The target is pyridoxine/pyridoxamine 5'-phosphate oxidase from Xanthomonas campestris pv. campestris, an enzyme that makes the active form of vitamin B6.

Target sequence: MTDLYAEALATFATLYAEAQNSAEIEASAMTVATANLDGRPSARTVLLKAFDARGFVFYTHLDSAKGRDLQTHPQAALLFLWRSLREAGIQVRIEGGVQLVSADESDAYFASRPRMSQIGAWASLQSQTLGSREEFEAAIAKVEATFDGRDVPRPDGWGGFRVVPQAFEFWYGAKFRLHERWRYEADAASHWSKRMLYP

Starting minibinder, 79 residues: MSEEPLELVEEFLSRIKKAKLKKSKKKSKKGKKYLVFVVEVENRNGKKSYYEFYFEENPDNPDKATLVSVKYKPEDDDD

The predicted pose of the binder on its target:
């Protein structure tokens, strides 16, 4: 019996490794789409930081629009577009529920970031809006001074989300609009199926 | 998709220009045995990342191990 979830995950891993080894400027860049409780959608680019059988992880400010959406309506769609791969580009869509990443895992990931990125995370929590670039630079200097000579801890308002896949869709571009589309999808009982879709 | 672990990993290696098998190892967890392949991939910036392919062994026929997980681990992180 074929484990279709494991197959989808391995397919993604292969495409992702191809993208990282290609001319793609930032293979980890993905669109994350969220919605509030009223159903109003929004989307933005984030960077994929890790994945395994538990799901796909990115980190963000929890009090961002996406963070607020995911804490109240924990569903997301992820989209990767790698135009340089294979014949005529690859798109991957992943849809699923969302979980908060544990404090231990979030702390470990935060500690691995470059120090200036850690300081930037603290500085950006000072305000939801900035009056100027100079205000942001001043916030950075203040945080640098605060943690001078010490490790920078993870701020409470910064954390990770894990998208737990319920569907994968692989779009393989081809000449003459002969694209292949394959969808993997879990039903309510977590049984996975695979089917080819019309282009 | 082939259930032969080496064939799946060799296909991965054939598609990625700067990839190599770093090691293979056996692990046991909760009475199940796993064959794990660790593949190193160097991206265009020289940074390295790691893909771990986990195959659950069939206790009656080890050649029939089934892929059950892939774990991605970056070596370095950029914003």
């Amino acid at each position: 019996m074929t484990d279709l979830y494991a197959e989808a995950l391995a397919t993604f891993a292969t495409l992702y490794a191809e993208a990282q080894n290609s001319a793609e400027i930032e293979a980890s860049a993905m669109t994350v789409a969220t919605a509030n409780l009223d159903g109003r959608p929004s989307a933005r680019t984030v960077l994929l930081k890790a994945f395994d059988a538990r799901g796909f992880v990115f980190y963000t400010h929890l009090d961002s629009a996406k963070g607020r959406d995911l804490q109240t309506h924990p569903q997301a769609a992820l989209l990767f577009l790698w135009r340089s791969l294979r014949e005529a580009g690859i798109q991957v869509r992943i849809e699923g529920g969302v979980q908060l990443v544990s404090a231990d895992e979030s702390d470990a990931y935060f500690a691995s970031r470059p120090r200036m990125s850690q300081i930037g995370a603290w500085a950006s929590l000072q305000s939801q809006t900035l009056g100027s670039r100079e205000e942001f630079e001043a916030a950075i200097a203040k945080v640098e001074a605060t943690f001078d000579g010490r490790d920078v801890p993870r701020p409470d308002g910064w954390g990770g989300f894990r998208v737990v896949p319920q569907a994968f869709e692989f779009w393989y571009g081809a000449k003459f609009r002969l694209h292949e589309r394959w969808r993997y999808e879990a039903d309510a009982a977590s049984h996975w199926s695979k089917r080819m879709l019309y282009p | 998709m082939s259930e032969e672990p080496l064939e799946l990993v060799e296909e991965f290696l054939s598609r990625i220009k700067k990839a190599k098998l770093k090691k293979s190892k056996k692990k046991s967890k909760k009475g199940k045995k796993y064959l794990v392949f660790v593949v190193e991939v160097e991206n265009r910036n020289g940074k390295k990342s790691y893909y771990e392919f986990y195959f659950e062994e069939n206790p009656d026929n080890p050649d029939k191990a089934t892929l059950v997980s892939v774990k991605y681990k970056p070596e370095d992180d950029d914003d």

The site centres on the target's N-terminal helix, where Ala6, Ala10, Ala13 and Ala17 lie among Leu9, Thr14 and Tyr16, followed by the polar Glu18, Gln20 and Asn21. It extends to the next loop, a strand around Phe51 and a patch around Arg113. The binder starts with Phe12, Ile16, Tyr51 and Val70 against the helix, Tyr72 paired with the strand, and its acidic tail near target Lys49 and Arg113. All structures and outcomes here come from computed models of the complex, and none is measured. Each trial modifies the best design so far, called the reference.

Trial 1 makes Phe12Ser + Asn43Gln + Leu67Tyr + Val70Trp in the binder, and the modelled interface deteriorates sharply. No reliable pose remains, so only the old contacts are informative. Serine removes the ring that covers target Thr14 and Ala17, while tryptophan may crowd target Leu9 and Ala10, where valine sits.

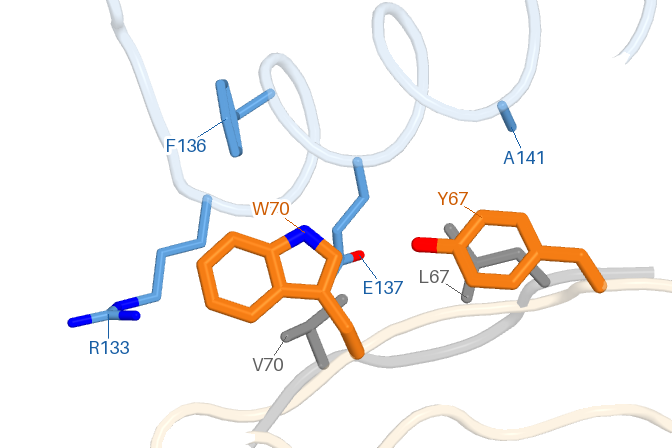
Val70Trp and Leu67Tyr with the old binder laid onto the new pose, old side chains in gray, new ones in orange, and target Arg133, Phe136, Glu137 and Ala141 in blue. Only one of the repeated predictions is pictured each time, with dashes for its possible hydrogen bonds; the text goes by what most predictions agree on, which may be fewer bonds.

Trial 2, Tyr51Leu + Val70Lys, is predicted to bind far more weakly, and its placement is uncertain. Binder Tyr51 covers target Ala13, Tyr16 and Ala17 and hydrogen-bonds to Gln20. Leucine offers neither ring nor hydroxyl, and lysine brings charge to a nonpolar contact, so either could be responsible.

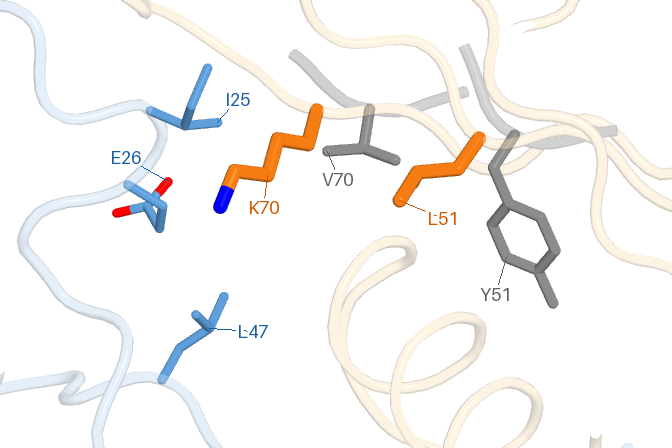
Val70Lys and Tyr51Leu, with the old binder overlaid on the new pose, near target Ile25, Glu26 and Leu47.

Trial 3 introduces Ser2Val + Ser69Asn, and the modelled interface improves. On the binder's fourth strand, Ser69 only grazes the target, whereas the longer asparagine rests against target Ala53 and hydrogen-bonds to its backbone. That is the likelier source of the gain, since binder position 2 makes no lasting contact before or after. Both substitutions enter the reference.

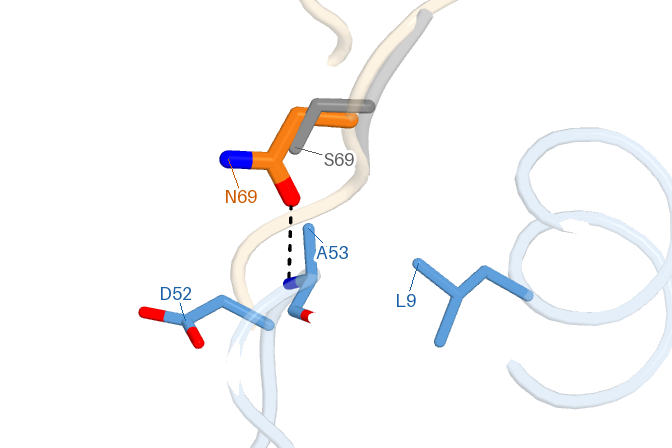
Ser69Asn beside target Leu9, Asp52 and Ala53.

With Met1Gln + Thr66His + Val70Phe + Asp78His, trial 4 is predicted to bind much more weakly. The model cannot place the binder reliably. Of the four original residues, only Val70 is well seated on the target, which suggests that phenylalanine is too bulky there.

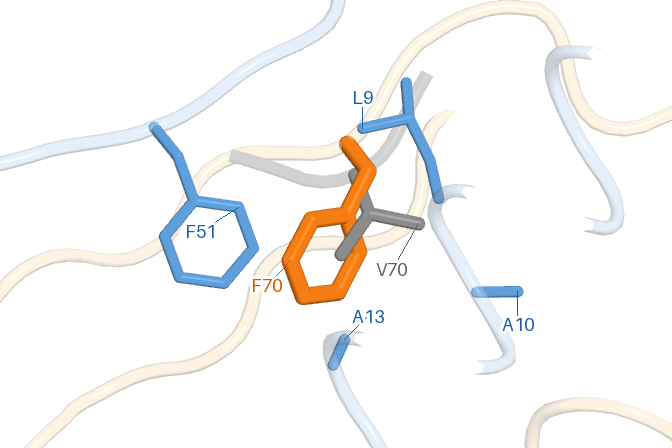
Val70Phe with target Leu9, Ala10, Ala13 and Phe51.

In trial 5, Arg15Asn + Lys71Arg + Tyr72Gln + Asp77Trp, the modelled interface deteriorates severely, leaving no dependable pose. Glutamine removes the binder ring that lies against target Tyr16, Ala50 and Phe51, and tryptophan cannot replace aspartate's salt bridges to target Lys49 and Arg113. Either loss could matter.

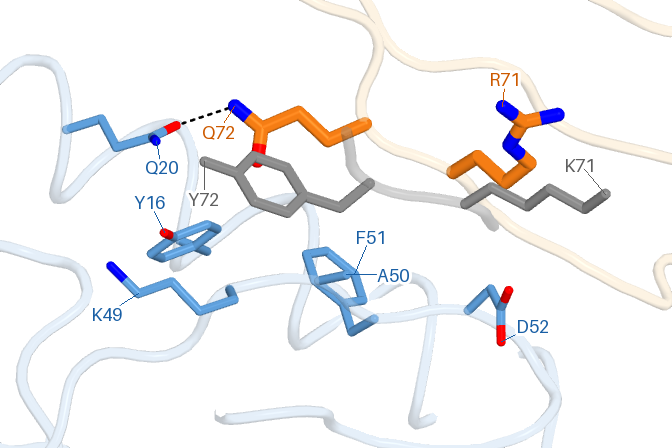
Tyr72Gln and Lys71Arg with target Tyr16, Gln20, Phe51 and Asp52.

Trial 6 combines Arg15Gln + Lys18Tyr + Asn69Phe + Pro74Gln and is predicted to bind far more weakly. Phenylalanine cannot make asparagine's side-chain hydrogen bond to target Ala53. That is a plausible cause, although the pose is too uncertain to confirm it.

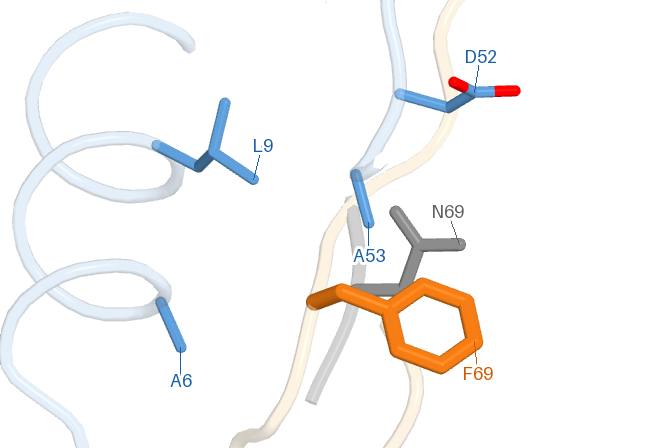
Asn69Phe near target Ala6, Leu9, Asp52 and Ala53.

Trial 7, Ile16Leu + Asn43Arg + Ala65Met + Asp77Gly, is predicted to bind slightly more tightly and becomes the reference. Binder Leu16 and Arg43 keep their predecessors' partners, and Met65 stays off the interface. The tail gives up its salt bridges from position 77 and the one from Asp79 to target Lys49. In exchange, binder Lys17 and Asp79 gain backbone hydrogen bonds to target Asn21 and Lys49 respectively, and Asp79 meets target Pro114. These gains may just outweigh the losses.

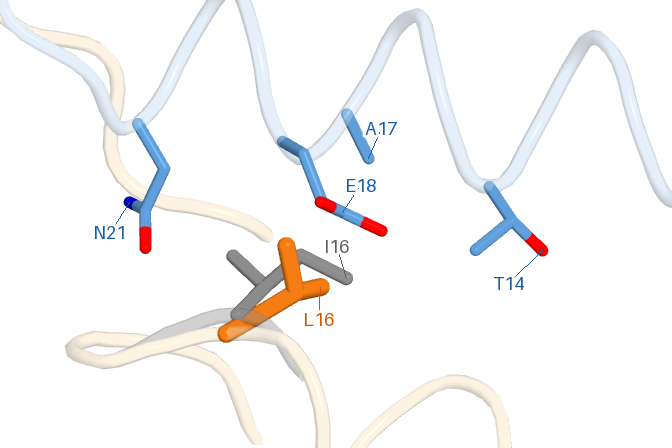
Ile16Leu among target Thr14, Ala17, Glu18 and Asn21.

Trial 8 makes Arg15Lys + Lys17Pro + Lys29Glu + Asp76Pro, and predicted binding is essentially unchanged, so the reference stays. Binder Pro17 loses the backbone hydrogen bond to target Asn21, and Lys15 remains near the like-charged target Arg86. New packing elsewhere, against target Phe51 and Tyr109, may compensate.

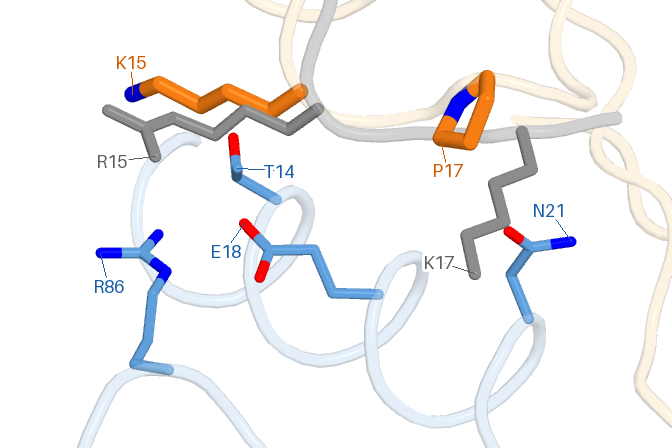
Arg15Lys and Lys17Pro with target Thr14, Glu18, Asn21 and Arg86.

Trial 9, Leu8Tyr + Lys20Glu + Arg44Ser + Tyr51Phe, is predicted to bind more weakly. Binder Phe51 still covers the helix but lacks tyrosine's two hydrogen bonds. Binder Ser44 trades packing against target Ala23 for a hydrogen bond to the Glu24 backbone. Farther away, the tail's Asp79 lets go of target Arg113, Pro114 and Ser117, so the cost cannot be pinned on one substitution.

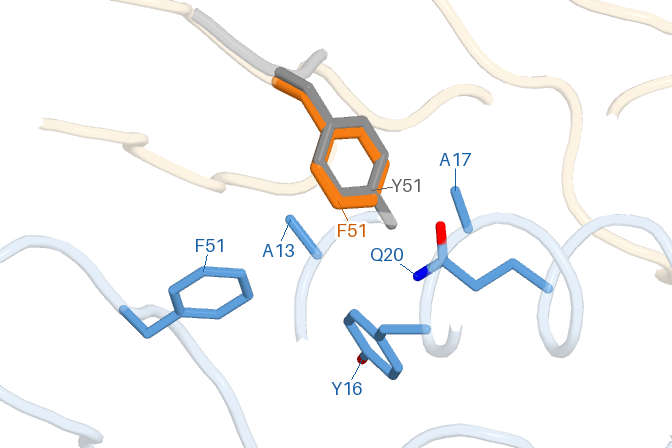
Tyr51Phe against target Ala13, Tyr16, Ala17, Gln20 and Phe51.

In trial 10, Arg43His + Val70Ile + Lys73Thr + Gly77Asp leaves the modelled interface about as good as before, and the reference stands. Isoleucine meets the same target residues as valine, Leu9, Ala10 and Ala13, suggesting room for one more carbon. Binder Asp77 regains its salt bridge to target Lys49 while Asp79 loses its backbone hydrogen bond there, perhaps an even trade.

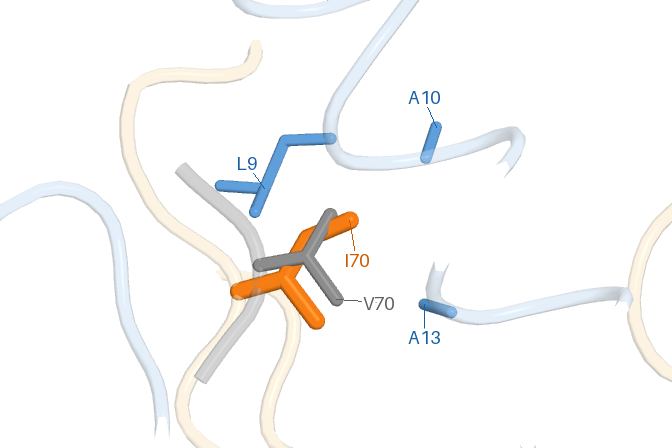
Val70Ile facing target Leu9, Ala10 and Ala13.

Trial 11 introduces Ser49Lys + Tyr51His + Asn69Glu + Gly77Ala, and the modelled interface deteriorates greatly, with no trustworthy pose. Binder Ser49 and Tyr51 both hydrogen-bond to target Gln20, and Asn69 to target Ala53. Disturbing all three while putting a more polar ring on the helix probably explains the result.

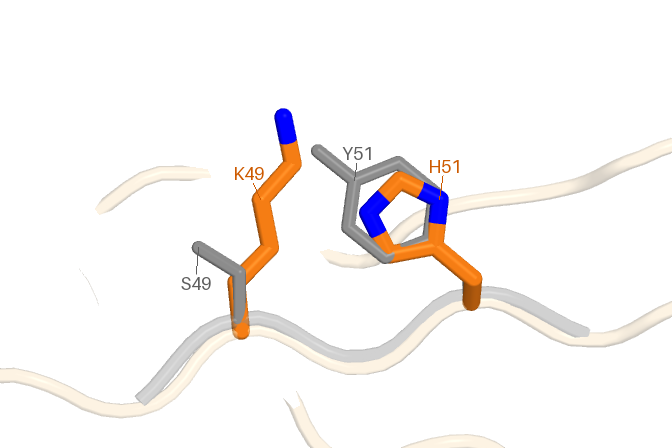
Tyr51His and Ser49Lys, with the old binder overlaid on the new pose and no target residue close enough to draw.

Trial 12, Arg15Lys + Tyr51Phe + Tyr54Trp + Glu57Ile, is predicted to bind about as tightly as the reference and is not kept. Binder Phe51 loses the hydroxyl's hydrogen bonds but retains the helix packing, suggesting that the ring matters more. Binder Lys15 reaches target Thr14, and Arg44 gains contacts with target Ala23 and Ile25. Binder positions 54 and 57 remain outside the interface.

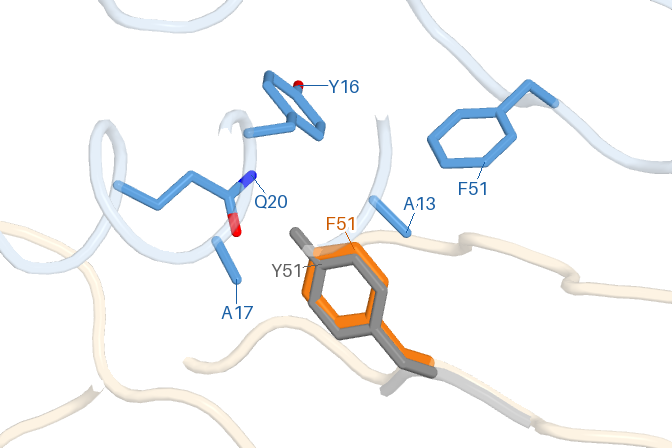
Tyr51Phe beside target Ala13, Tyr16, Ala17, Gln20 and Phe51.

Trial 13, Leu8Tyr + Glu10Gln + Arg15Lys + Tyr51Phe, is predicted to bind more tightly, and all four substitutions join the reference. Binder Lys15 lies against target Thr14 and Glu18 and is now clear of Arg86, which may ease repulsion. Binder Phe51 holds the helix, and Arg44 adds a hydrogen bond to the target Ala23 backbone and packing against Ile25. Much of this also appears in trial 12, but here no contacts are lost elsewhere. Binder Tyr8 only brushes target Ala10 and Gln10 has no steady partner, so the contacts explain the difference only partly.

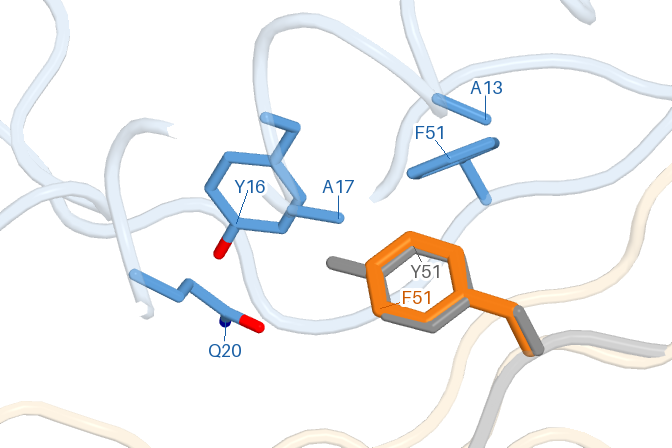
Tyr51Phe with target Ala13, Tyr16, Ala17, Gln20 and Phe51.

With Lys15Gln + Val41Phe + Arg44Val + Val70Met in trial 14, the modelled interface deteriorates sharply and the pose becomes unreliable. Valine probably cannot match arginine's reach to target Ala23 and Ile25, and larger side chains at binder positions 41 and 70 may crowd the target helix.

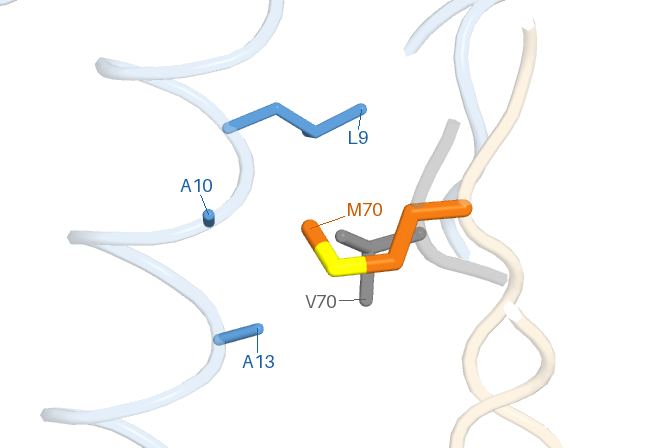
Val70Met near target Leu9, Ala10 and Ala13.

Trial 15 makes Arg43Lys + Arg44Leu + Val70Trp + Tyr72Trp and is predicted to bind far more weakly. Here the new contacts can be read. Binder Leu44 loses target Ile25 and the hydrogen bond to Ala23, while binder Trp72 keeps the strand pairing but loses target Gln20. Both tryptophans reach additional residues, yet binder Phe51 slips off target Ala13, suggesting that extra bulk spoils the fit.

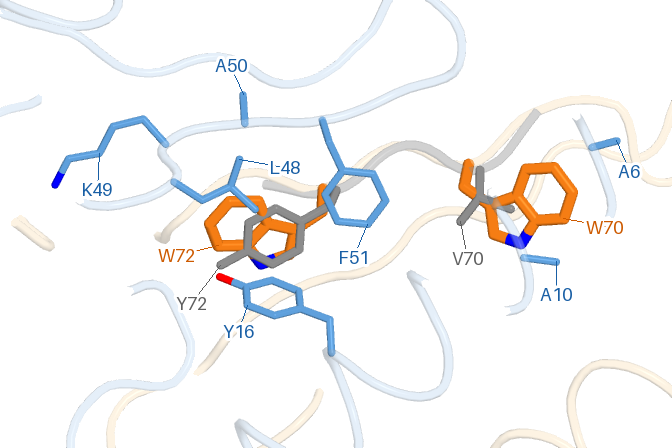
Tyr72Trp and Val70Trp with target Ala6, Ala10, Tyr16 and Leu48 through Phe51.

In trial 16, Lys15Asn + Arg44Asn + Phe51Glu + Asn69Tyr, the modelled interface deteriorates severely, without a credible pose. Glutamate would put a charge where the ring covers target Ala13, Tyr16 and Ala17, which is probably costly. The side chains that bond to the target backbone at Ala23 and Ala53 are also replaced.

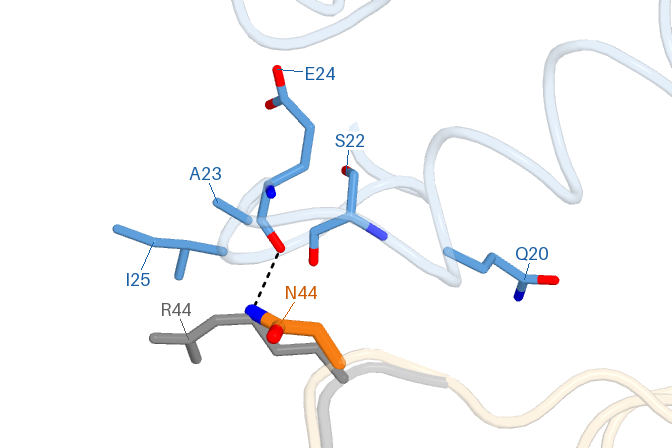
Arg44Asn beside target Gln20 and Ser22 through Ile25.

Trial 17, Leu16Tyr + Val41His + Phe51Leu + Tyr72Leu, is predicted to bind much more weakly, and its position on the target is unresolved. Both binder rings that touch target Tyr16 become leucine. Hydrophobicity alone may not replace their broad, flat surfaces, though the other two substitutions could contribute.

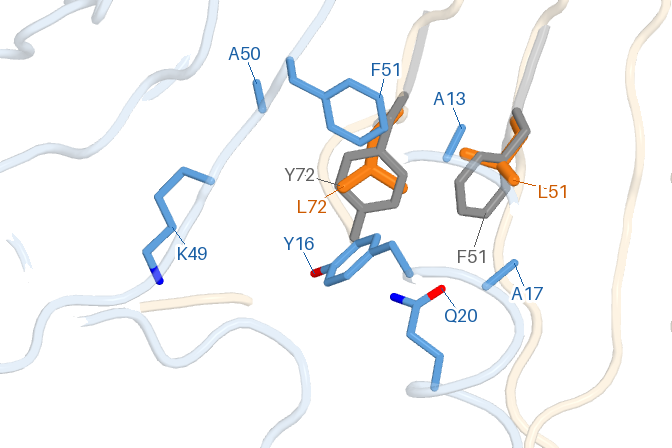
Tyr72Leu and Phe51Leu with target Ala13, Tyr16, Ala17, Gln20 and Phe51.

Trial 18 combines Arg44Gly + Phe51Tyr + Lys73Ser + Gly77Asp and is predicted to bind more weakly. Binder Tyr51 regains its hydrogen bonds and Asp77 its salt bridges, but Asp79 loses bonds to target Lys49 and Arg113. Binder Gly44 keeps only the backbone link to target Gln20. Since Tyr51 and Asp77 both occur in earlier references, the missing arginine side chain is the likeliest cause.

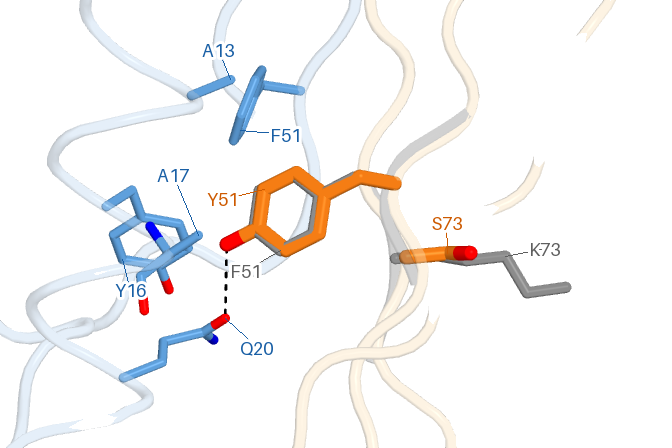
Phe51Tyr and Lys73Ser with target Ala13, Tyr16, Ala17, Gln20 and Phe51.

The best design overall comes from trial 13 and carries Ser2Val + Leu8Tyr + Glu10Gln + Arg15Lys + Ile16Leu + Asn43Arg + Tyr51Phe + Ala65Met + Ser69Asn + Asp77Gly. It is predicted to bind far more tightly than the start, with a confidently modelled interface.

Final sequence: MVEEPLEYVQEFLSKLKKAKLKKSKKKSKKGKKYLVFVVEVERRNGKKSYFEFYFEENPDNPDKMTLVNVKYKPEDGDD

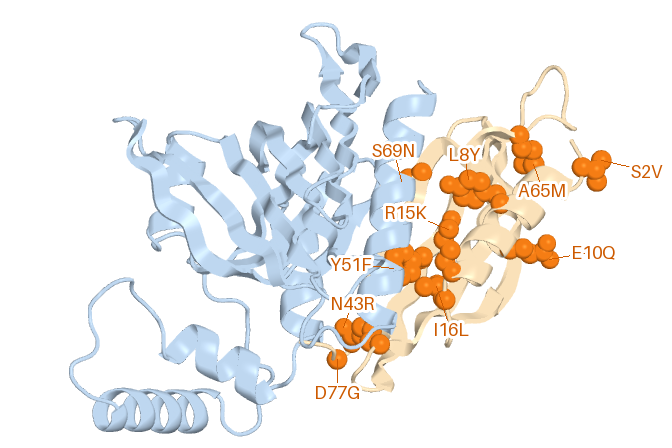
The whole final complex, with the target in pale blue, the binder in pale orange and side chains that differ from the start as orange spheres.

Against this target, the predictions favor a close nonpolar cover for the alanine-rich helix: binder Phe12, leucine or isoleucine at 16, phenylalanine or tyrosine at 51, and valine or isoleucine at 70. Binder Tyr72 joins helix to strand, hydrogen-bonding to target Gln20 and pairing with the backbone of target Phe51.

Around that core, they favor polar side chains that reach the target backbone, with binder Arg44 at target Ala23 and binder Asn69 at target Ala53. Binder Ser49 bonds to target Gln20, and Lys15 lies beside target Glu18. In the tail, Asp79 pairs with target Arg113, while an added aspartate at binder position 77 brings no evident gain.

The predictions argue against bulk or charge at binder position 70, giving up the six-membered rings at 51 and 72, shortening Arg44, and aromatic or acidic residues at 69. Each of these cautions is inferred from substitutions made in combination.